Target, a bacterial calcineurin-like phosphoesterase: MRTGAIGDASETSVKESPIEKGFAFIHAGLPFGDGSECFDDMSTWFTSDTHFGHAKIIGYCKRPFSSVQQMDEALIERWNARVEDGDVVYHLGDFATGGVEAADRYRMRLNGKIILIRGNHDRRSELFDSVFDEVHELLEVKHLSVDGKPQRITLCHYAMRIWAGSHRGAWHLYGHSHGSLPDDPHALSLDIGVDCWGFAPVSLQQIQRAMARKRPKEIDHHQFLTLENEVDGD

Starting binder, a 118-residue nanobody: QVQLQESGGGLVQAGGSLRLSCAGSGRGSIFGIMAWFRQAPGKEREFVSSISRSGSRTVYRDSVKGRFTIARDNAANAVYLQMNSLKPEDTAVYYCAADDRRTGQIYWGQGTQVTVSS

Computed backbone of the complex, before any changes:
């Protein structure tokens, strides 16, 4: 029942980096027997910009809901349909409006451990931070890919032009833009906000699939455009 | 003007117990989450425990789970921290915090000293 149908997204070398100071670990490696998607293993999830309780976001982002109550219930339902109590969710910011108690009320209804990467609407206070399992401004994590190799991922509420290891196959996930920032097919970065992903958390396998479709440029120190020069050097 | 006032700190031997109290002034029950933080000399203030307004959700830092118990009494505008099996590393100034559930304003108490001797 387990799936990981991603055709390798990362050719990044297996470099061992310290996994402290904002790095997180993927849960134990799962056996993948086929290509089907499955929700019943301990998994790692990513989401952003839920904006719980924020009625005006429906109009601003043209979200397909008739009320804030309908939006909140849909977001919670789609989260809990996927995320189990043992899972980890990285939320890349802009969790809820209405202060600390409001955030706590929404948090109580959501499955899983929640690691928040703070957005511009997330209150900067120790009390607010206590609602979540961890809170960071920027977080680098490493997860095992389908083939067991480490994948580096930079998590930030904002889209970054360059991040640690970006020219060596490291990924960047972001939010904030609600889909208004066009995707760059040459960068291993993605908007994982709910507006871009059916108002549901995104699995690591879904991200691997999306990244595998990208064509990153190899432009670092030599300023070569490898996409055009590799016609016959295979 | 809303204020939070801690009490119940003091000196205790390792393995002992203390019960901290924090009472809020002001009219009505305006507090959402209530929480305890602590700060040891030369260290950053750190989270200890929190309790939701209904009491249905409690959170503890890992190092105090099973030893500390948070409770609240909304009629008294109060939160409590029962601290058992105290260790020298629990020595700190303990602060009460709460948010105003309507405005989002955050209140802090002035702190109460807890000292655990070995």
């Amino acid at each position: 029942m387990r799936t990981g149908a991603i055709g390798d997204a990362s050719e990044t070398s297996v470099k061992e980096s310290p996994i402290e100071k904002g790095f997180a670990f993927i849960h134990a490696g799962l056996p993948f027997g086929d290509g089907s998607e499955c929700f019943d293993d301990m998994s790692t999830w990513f989401t952003s910009d839920t904006h719980f309780g924020h009625a005006k976001i429906i109009g601003y982002c043209k979200r397909p809901f008739s009320s804030v109550q309908q939006m909140d219930e849909a977001l919670i339902e789609r989260w809990n349909a996927r995320v189990e109590d043992g899972d980890v969710v990285y939320h890349l910011g802009d969790f809820a409006t209405g202060g600390v108690e409001a955030a706590d009320r929404y948090r109580m209804r959501l499955n899983g451990k929640i690691i928040l990467i703070r957005g511009n609407h997330d209150r900067r206070s120790e009390l607010f931070d206590s609602v979540f399992d961890e809170v960071h401004e920027l977080l680098e994590v490493k997860h095992l890919s389908v083939d067991g190799k480490p994948q580096r991922i930079t998590l930030c509420h904002y889209a970054m032009r360059i991040w640690a290891g970006s020219h060596r196959g490291a990924w960047h996930l972001y939010g904030h833009s609600h889909g208004s920032l066009p995707d760059d097919p040459h960068a291993l970065s993605l908007d994982i906000g709910v507006d871009c992903w059916g108002f549901a958390p995104v699995s690591l396998q879904q991200i691997q699939r999306a990244m595998a479709r990208k064509r990153p440029k190899e432009i670092d120190h030599h300023q070569f455009l490898t996409l055009e020069n590799e016609v016959d050097g295979d | 003007q809303v204020q939070l006032q801690e009490s119940g700190g003091g000196l205790v031997q390792a393995g002992g117990s203390l019960r901290l109290s924090c009472a809020g002034s002001g009219r009505g029950s305006i507090f959402g989450i209530m929480a305890w933080f602590r700060q040891a000399p030369g260290k950053e203030r750190e989270f200890v425990s929190s309790i939701s307004r209904s009491g249905s959700r409690t959170v503890y830092r890992d190092s105090v789970k099973g030893r500390f118990t948070i409770a609240r009494d909304n009629a008294a505008n109060a939160v409590y921290l029962q601290m058992n099996s105290l260790k020298p590393e629990d020595t700190a100034v303990y602060y009460c915090a709460a948010d105003d559930r309507r405005t989002g304003q955050i209140y802090w108490g002035q702190g109460t000293q807890v000292t655990v001797s070995s």

The site is mostly helical: target V100, E101, D104, R107 and M108, then E126, L127, S130 and V131, with G98, G99, R123 and S125 in loops. Numbering runs sequentially along each chain, not by an antibody scheme, and all mutations are in the binder.

At the start, binder I33 in CDR1 rests against target V100, D104 and L127, and binder R57 in CDR2 forms a salt bridge with target D104. CDR3 reaches target V100, E101, R123 and L127, while the framework covers target E126, L127 and S130.

All structures and binding effects here are computed, not measured. Each step mutates the best design so far, which I call the baseline.

## Step 1: T58->I/R101->E

Carrying T58->I/R101->E, the binder is predicted to hold the target more strongly than the starting design does. Binder R101, in CDR3, lies against target E101. The new glutamate keeps that contact and, despite the like charge beside it, adds a salt bridge to target R105. The backbone of binder I33 also gains a hydrogen bond to target E101.

Binder position 58 makes no consistent contact either way. The new polar contacts are a plausible explanation, but neither mutation is tested alone. Both enter the baseline.

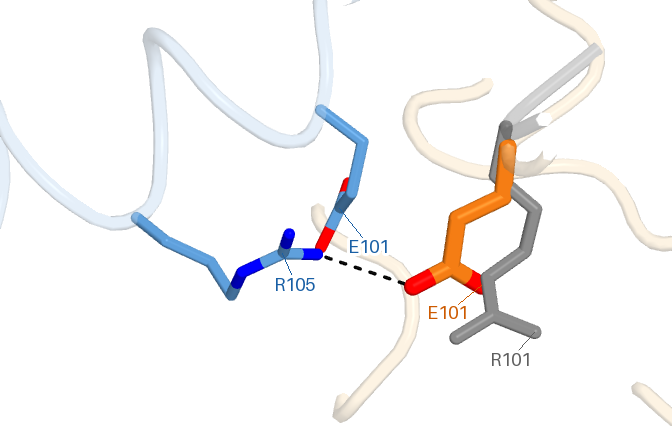
Binder R101->E, with the old side chain in gray, the new one in orange, and target E101 and R105 in blue. These views use one predicted model apiece and draw its polar contacts as dashes; only those that persist from model to model count as bonds in the text.

## Step 2: R57->M/G104->T

Relative to the baseline, R57->M/G104->T greatly weakens the predicted association. The variant cannot be placed reliably, so we only have the old contacts to reason from. Binder R57 pairs with target D104 and leans on target M108, close to the like-charged R107. Methionine could keep the nonpolar contact but cannot form the salt bridge.

Binder G104 hydrogen bonds through its backbone to target R123, and a beta-branched threonine might distort that arrangement. Either mutation could be responsible, and neither is kept.

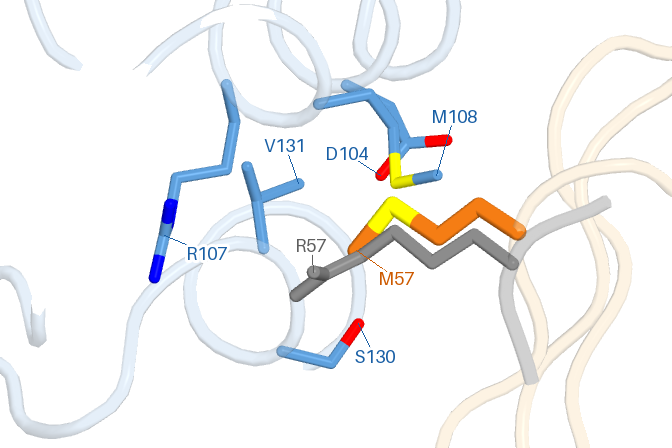
Binder R57->M with target D104, R107, M108, S130 and V131.

## Step 3: A97->M/G104->Q

The modeling suggests that A97->M/G104->Q loosens binding sharply, with no dependable complex emerging. Binder A97 only grazes target L127, and a long methionine may not fit there. Glutamine meanwhile replaces the glycine whose backbone bonds to target R123. The two effects cannot be separated, and the baseline stays.

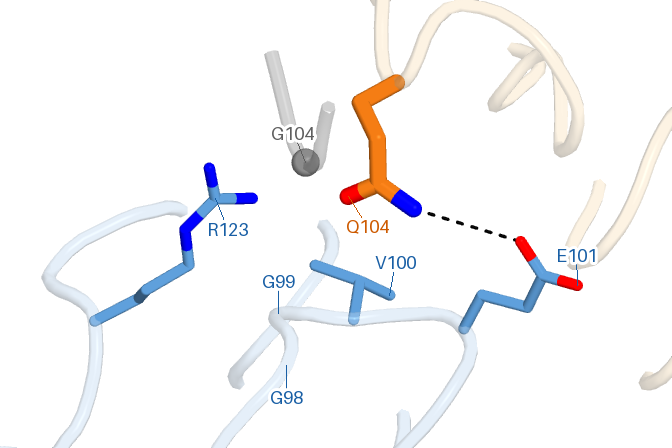
Binder G104->Q with target G98, G99, V100, E101 and R123.

## Step 4: A97->N/E101->M

As a variant of the baseline, A97->N/E101->M is expected to be a much weaker binder. Its position on the target is unresolved. Methionine gives up binder E101's salt bridge to target R105, and asparagine would bring a larger, polar group next to the hydrophobic target L127. Both are plausible costs, and the pair is dropped.

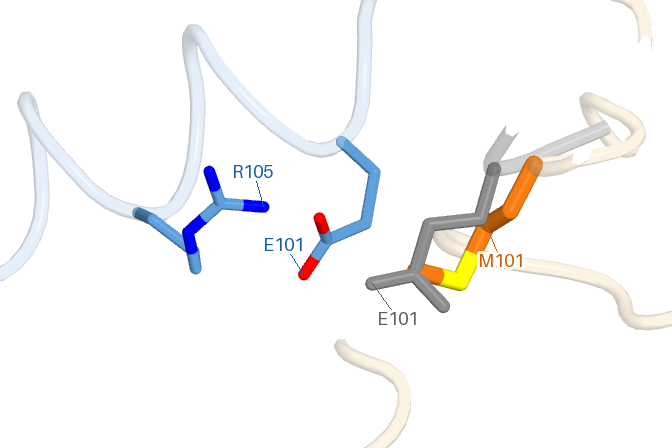
Binder E101->M with target E101 and R105.

## Step 5: G104->E

The G104->E variant gains predicted affinity. The backbone hydrogen bond to target R123 survives, and the new side chain lies against target G98 and G99 as the binder shifts on the site.

This is a single mutation, so it earns the credit and joins the baseline. Glycines leave their backbone exposed, and glutamate probably helps by covering a surface that binder G104 could not reach. The position evidently has room for a side chain, so steps 2 and 3 do not show a need for glycine.

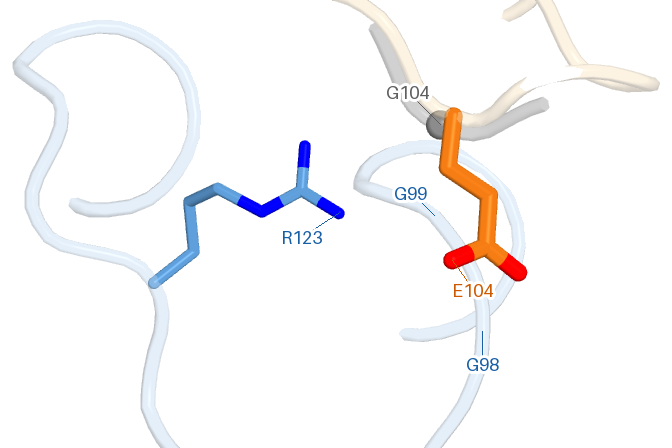
Binder G104->E with target G98, G99 and R123, the old binder superimposed on the new pose.

## Step 6: S54->V/D99->P

Set against the baseline, S54->V/D99->P falls far short in predicted binding. Binder D99 hydrogen bonds to the backbone of target V100 and E101. Proline touches target V100 and L127, but its side chain cannot make those bonds. Binder V54 reaches target M108, where serine had no lasting contact.

The binder also moves. Its S50 gains a hydrogen bond to target S130, and its R53 swaps a backbone hydrogen bond to target E101 for a salt bridge, while approaching the like-charged target R105. Binder I33 loses target V100, and binder R45 loses its salt bridge to target E126. The new contacts apparently do not repay those lost, and both mutations are discarded.

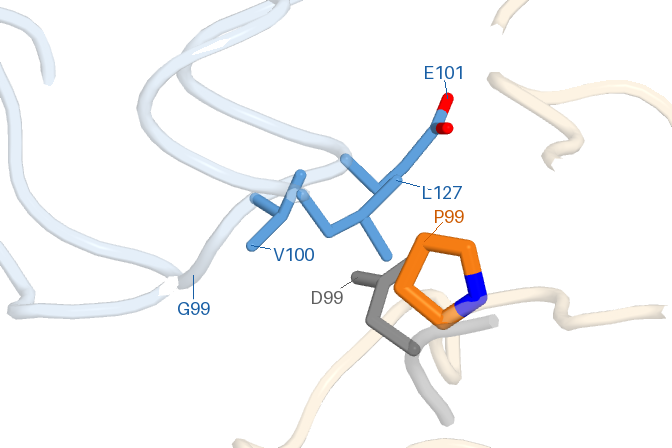
Binder D99->P with target G99, V100, E101 and L127.

## Step 7: A97->W

With A97->W, the computed interaction is far weaker than the baseline's. No trustworthy binding orientation is found, and this time position 97 is the only change. Alanine's light contact with target L127 might look like room to fill, but tryptophan probably crowds either the interface or the base of CDR3. Alanine stays.

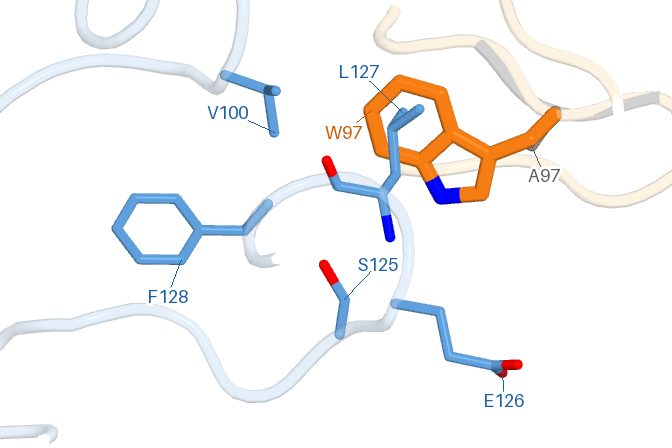
Binder A97->W, overlaid on the earlier design's pose, with target V100, S125, E126, L127 and F128.

## Step 8: G32->V

G32->V weakens the predicted association severely. Binder G32 just brushes target E101 and directly precedes binder I33. Valine may clash with the target or disfavor a CDR1 backbone shape that glycine allows, though without a reliable complex both remain guesses. The baseline keeps glycine.

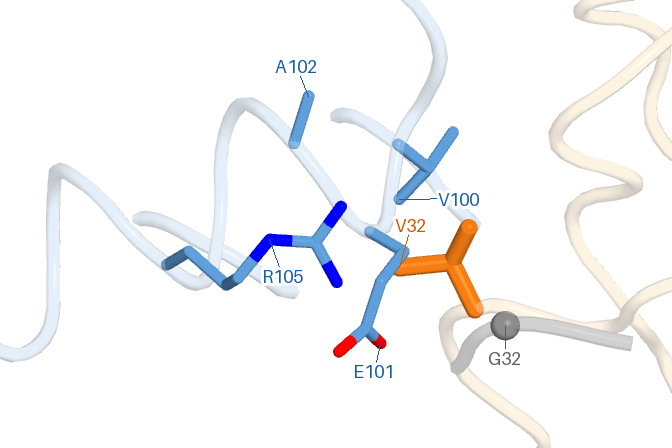
Binder G32->V, overlaid on the earlier design's pose, with target V100, E101, A102 and R105.

## Step 9: R57->K/E104->G

Modeling indicates much looser binding for R57->K/E104->G, which finds no well-defined fit. Reverting binder E104 removes the side chain that covers target G98 and G99. Lysine keeps the charge of binder R57, but lacks the reach and flat guanidinium group that may suit target D104 and M108.

Earlier designs dock with glycine at binder position 104, which casts suspicion on the lysine without isolating it. Neither mutation is kept.

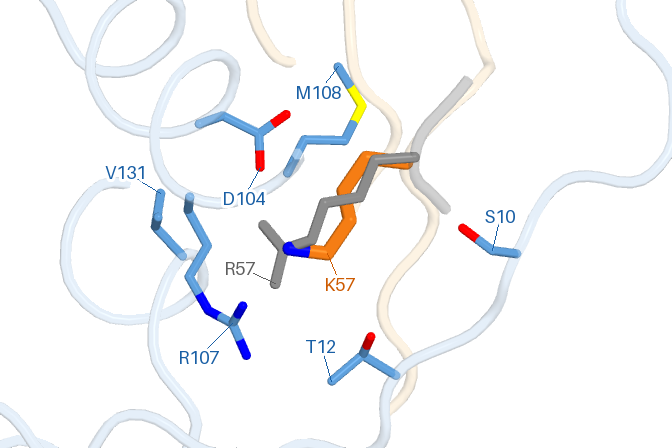
Binder R57->K with target residues including D104, R107, M108 and V131.

## Step 10: V59->H/A98->W

V59->H/A98->W is predicted to be a far weaker binder than the baseline. Binder V59 has no persistent target contact, while binder A98 sits at the edge of target L127. Crowding by tryptophan would echo step 7, but there is no credible structure to check, and histidine may contribute. The baseline is unchanged.

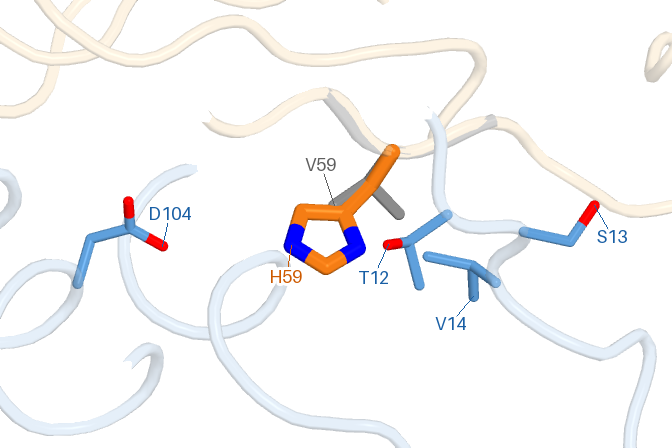
Binder V59->H, overlaid on the earlier design's pose, with target T12, S13, V14 and D104.

## Step 11: A35->V/E101->R

The A35->V/E101->R variant loses a great deal of predicted affinity. Its placement is uncertain. Arginine forfeits the salt bridge to target R105, although the starting design accommodates it. Binder A35 is another alanine skimming target L127, so valine's extra bulk is a reasonable but unproven suspect. Both mutations are dropped.

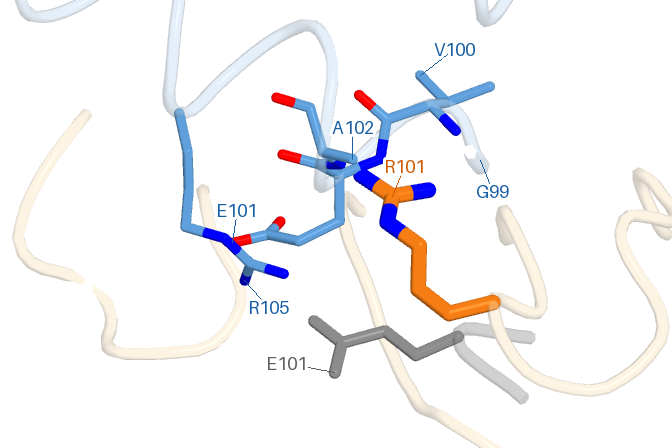
Binder E101->R, overlaid on the earlier design's pose, with target residues including E101 and R105.

## Step 12: I33->S/I58->V

In predicted binding, I33->S/I58->V underperforms the baseline by a wide margin. No convincing complex forms. Binder I33 spans target V100, D104 and L127, and a small, polar serine would probably leave that largely hydrophobic patch poorly covered. Binder I58 has no regular target partner, making its replacement the less likely cause. Both isoleucines stay.

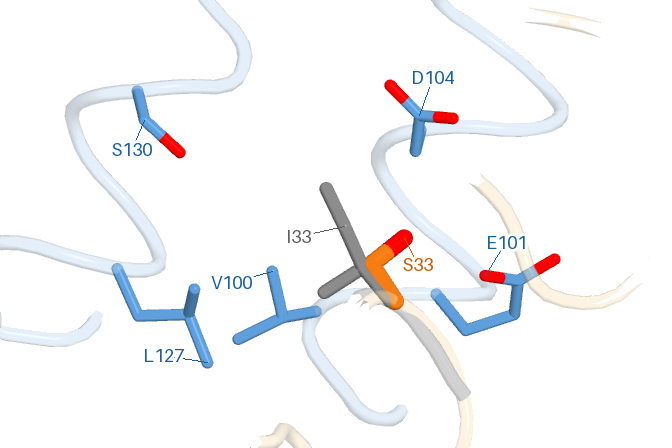
Binder I33->S, overlaid on the earlier design's pose, with target V100, E101, D104, L127 and S130.

## Step 13: S54->A/E101->K

Carrying S54->A/E101->K, the binder forms a stronger modeled interaction than the baseline. Lysine still lies against target E101, removing the like-charge pairing but also the salt bridge to target R105. Binder position 54 makes no stable contact before or after. As the binder shifts, its I33 and R53 lose backbone hydrogen bonds to target E101, and its D99 loses one to the backbone of target V100.

Relief of repulsion may help, but step 1 improves with the opposite charge swap, so the contacts do not really explain the gain. Both mutations are carried forward.

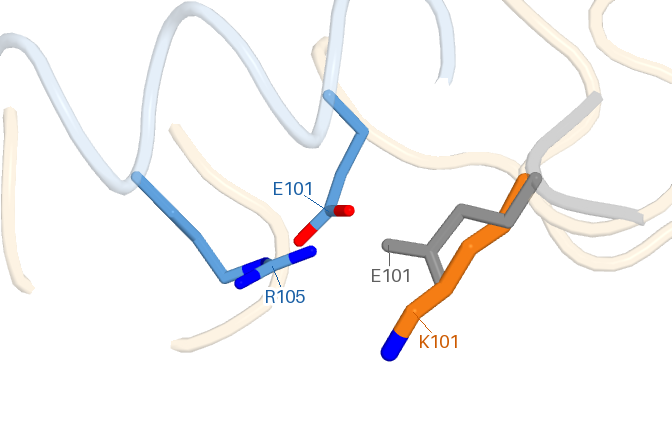
Binder E101->K with target E101 and R105.

## Step 14: S52->N/A54->S

Relative to the baseline, S52->N/A54->S leaves the predicted association about the same. Binder S52 makes only glancing contact with target D104, and asparagine adds an equally faint one with target M108. Binder position 54 stays disengaged despite a shift in pose. This edge of CDR2 seems to tolerate modest changes, and the baseline stands.

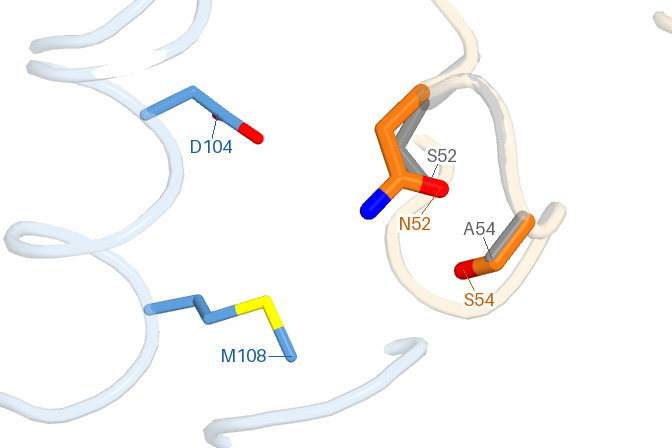
Binder S52->N/A54->S with target D104 and M108, the old binder superimposed on the new pose.

## The resulting design

The best design overall comes from step 13. It carries S54->A/T58->I/R101->K/G104->E, has a confidently modeled interface, and is predicted to bind far better than the start.

Its sequence: QVQLQESGGGLVQAGGSLRLSCAGSGRGSIFGIMAWFRQAPGKEREFVSSISRAGSRIVYRDSVKGRFTIARDNAANAVYLQMNSLKPEDTAVYYCAADDKRTEQIYWGQGTQVTVSS

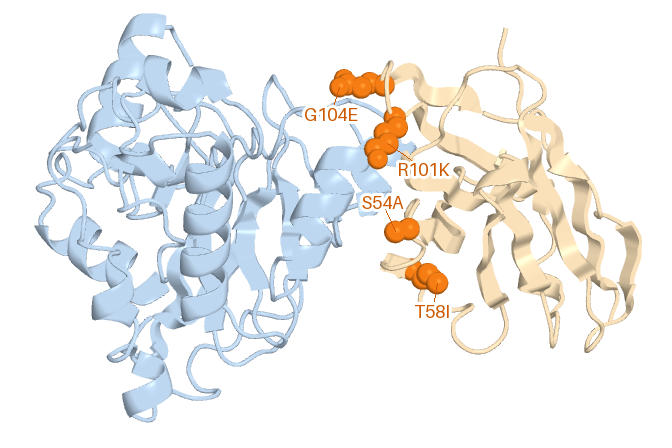
The whole final complex, with the target in pale blue, the binder in pale orange, and side chains that differ from the start as orange spheres.

## What this target wants

The predictions favor hydrophobic cover for target V100 and L127, supplied by binder I33 with help on L127 from binder F37 and I106. Nearby, binder aromatics F47 and W108 meet target S130 and E126, respectively. Polar anchors complete the interface: binder R57 to target D104, binder R45 to target E126, and binder D99 to the backbone of target E101. The framework residues and I106 are never mutated, so their roles rest on modeled contacts alone.

The one isolated gain is glutamate at binder position 104, lying over target G98 and G99. Binder position 101 accepts long side chains of either charge, with lysine in the best design.

The predictions also favor keeping binder G32 and A97 small, and probably A35 and A98 too. A faint contact at these positions does not imply spare room. On the less direct evidence of paired mutations, avoid shrinking binder I33, putting proline in place of D99, or replacing R57, even with lysine.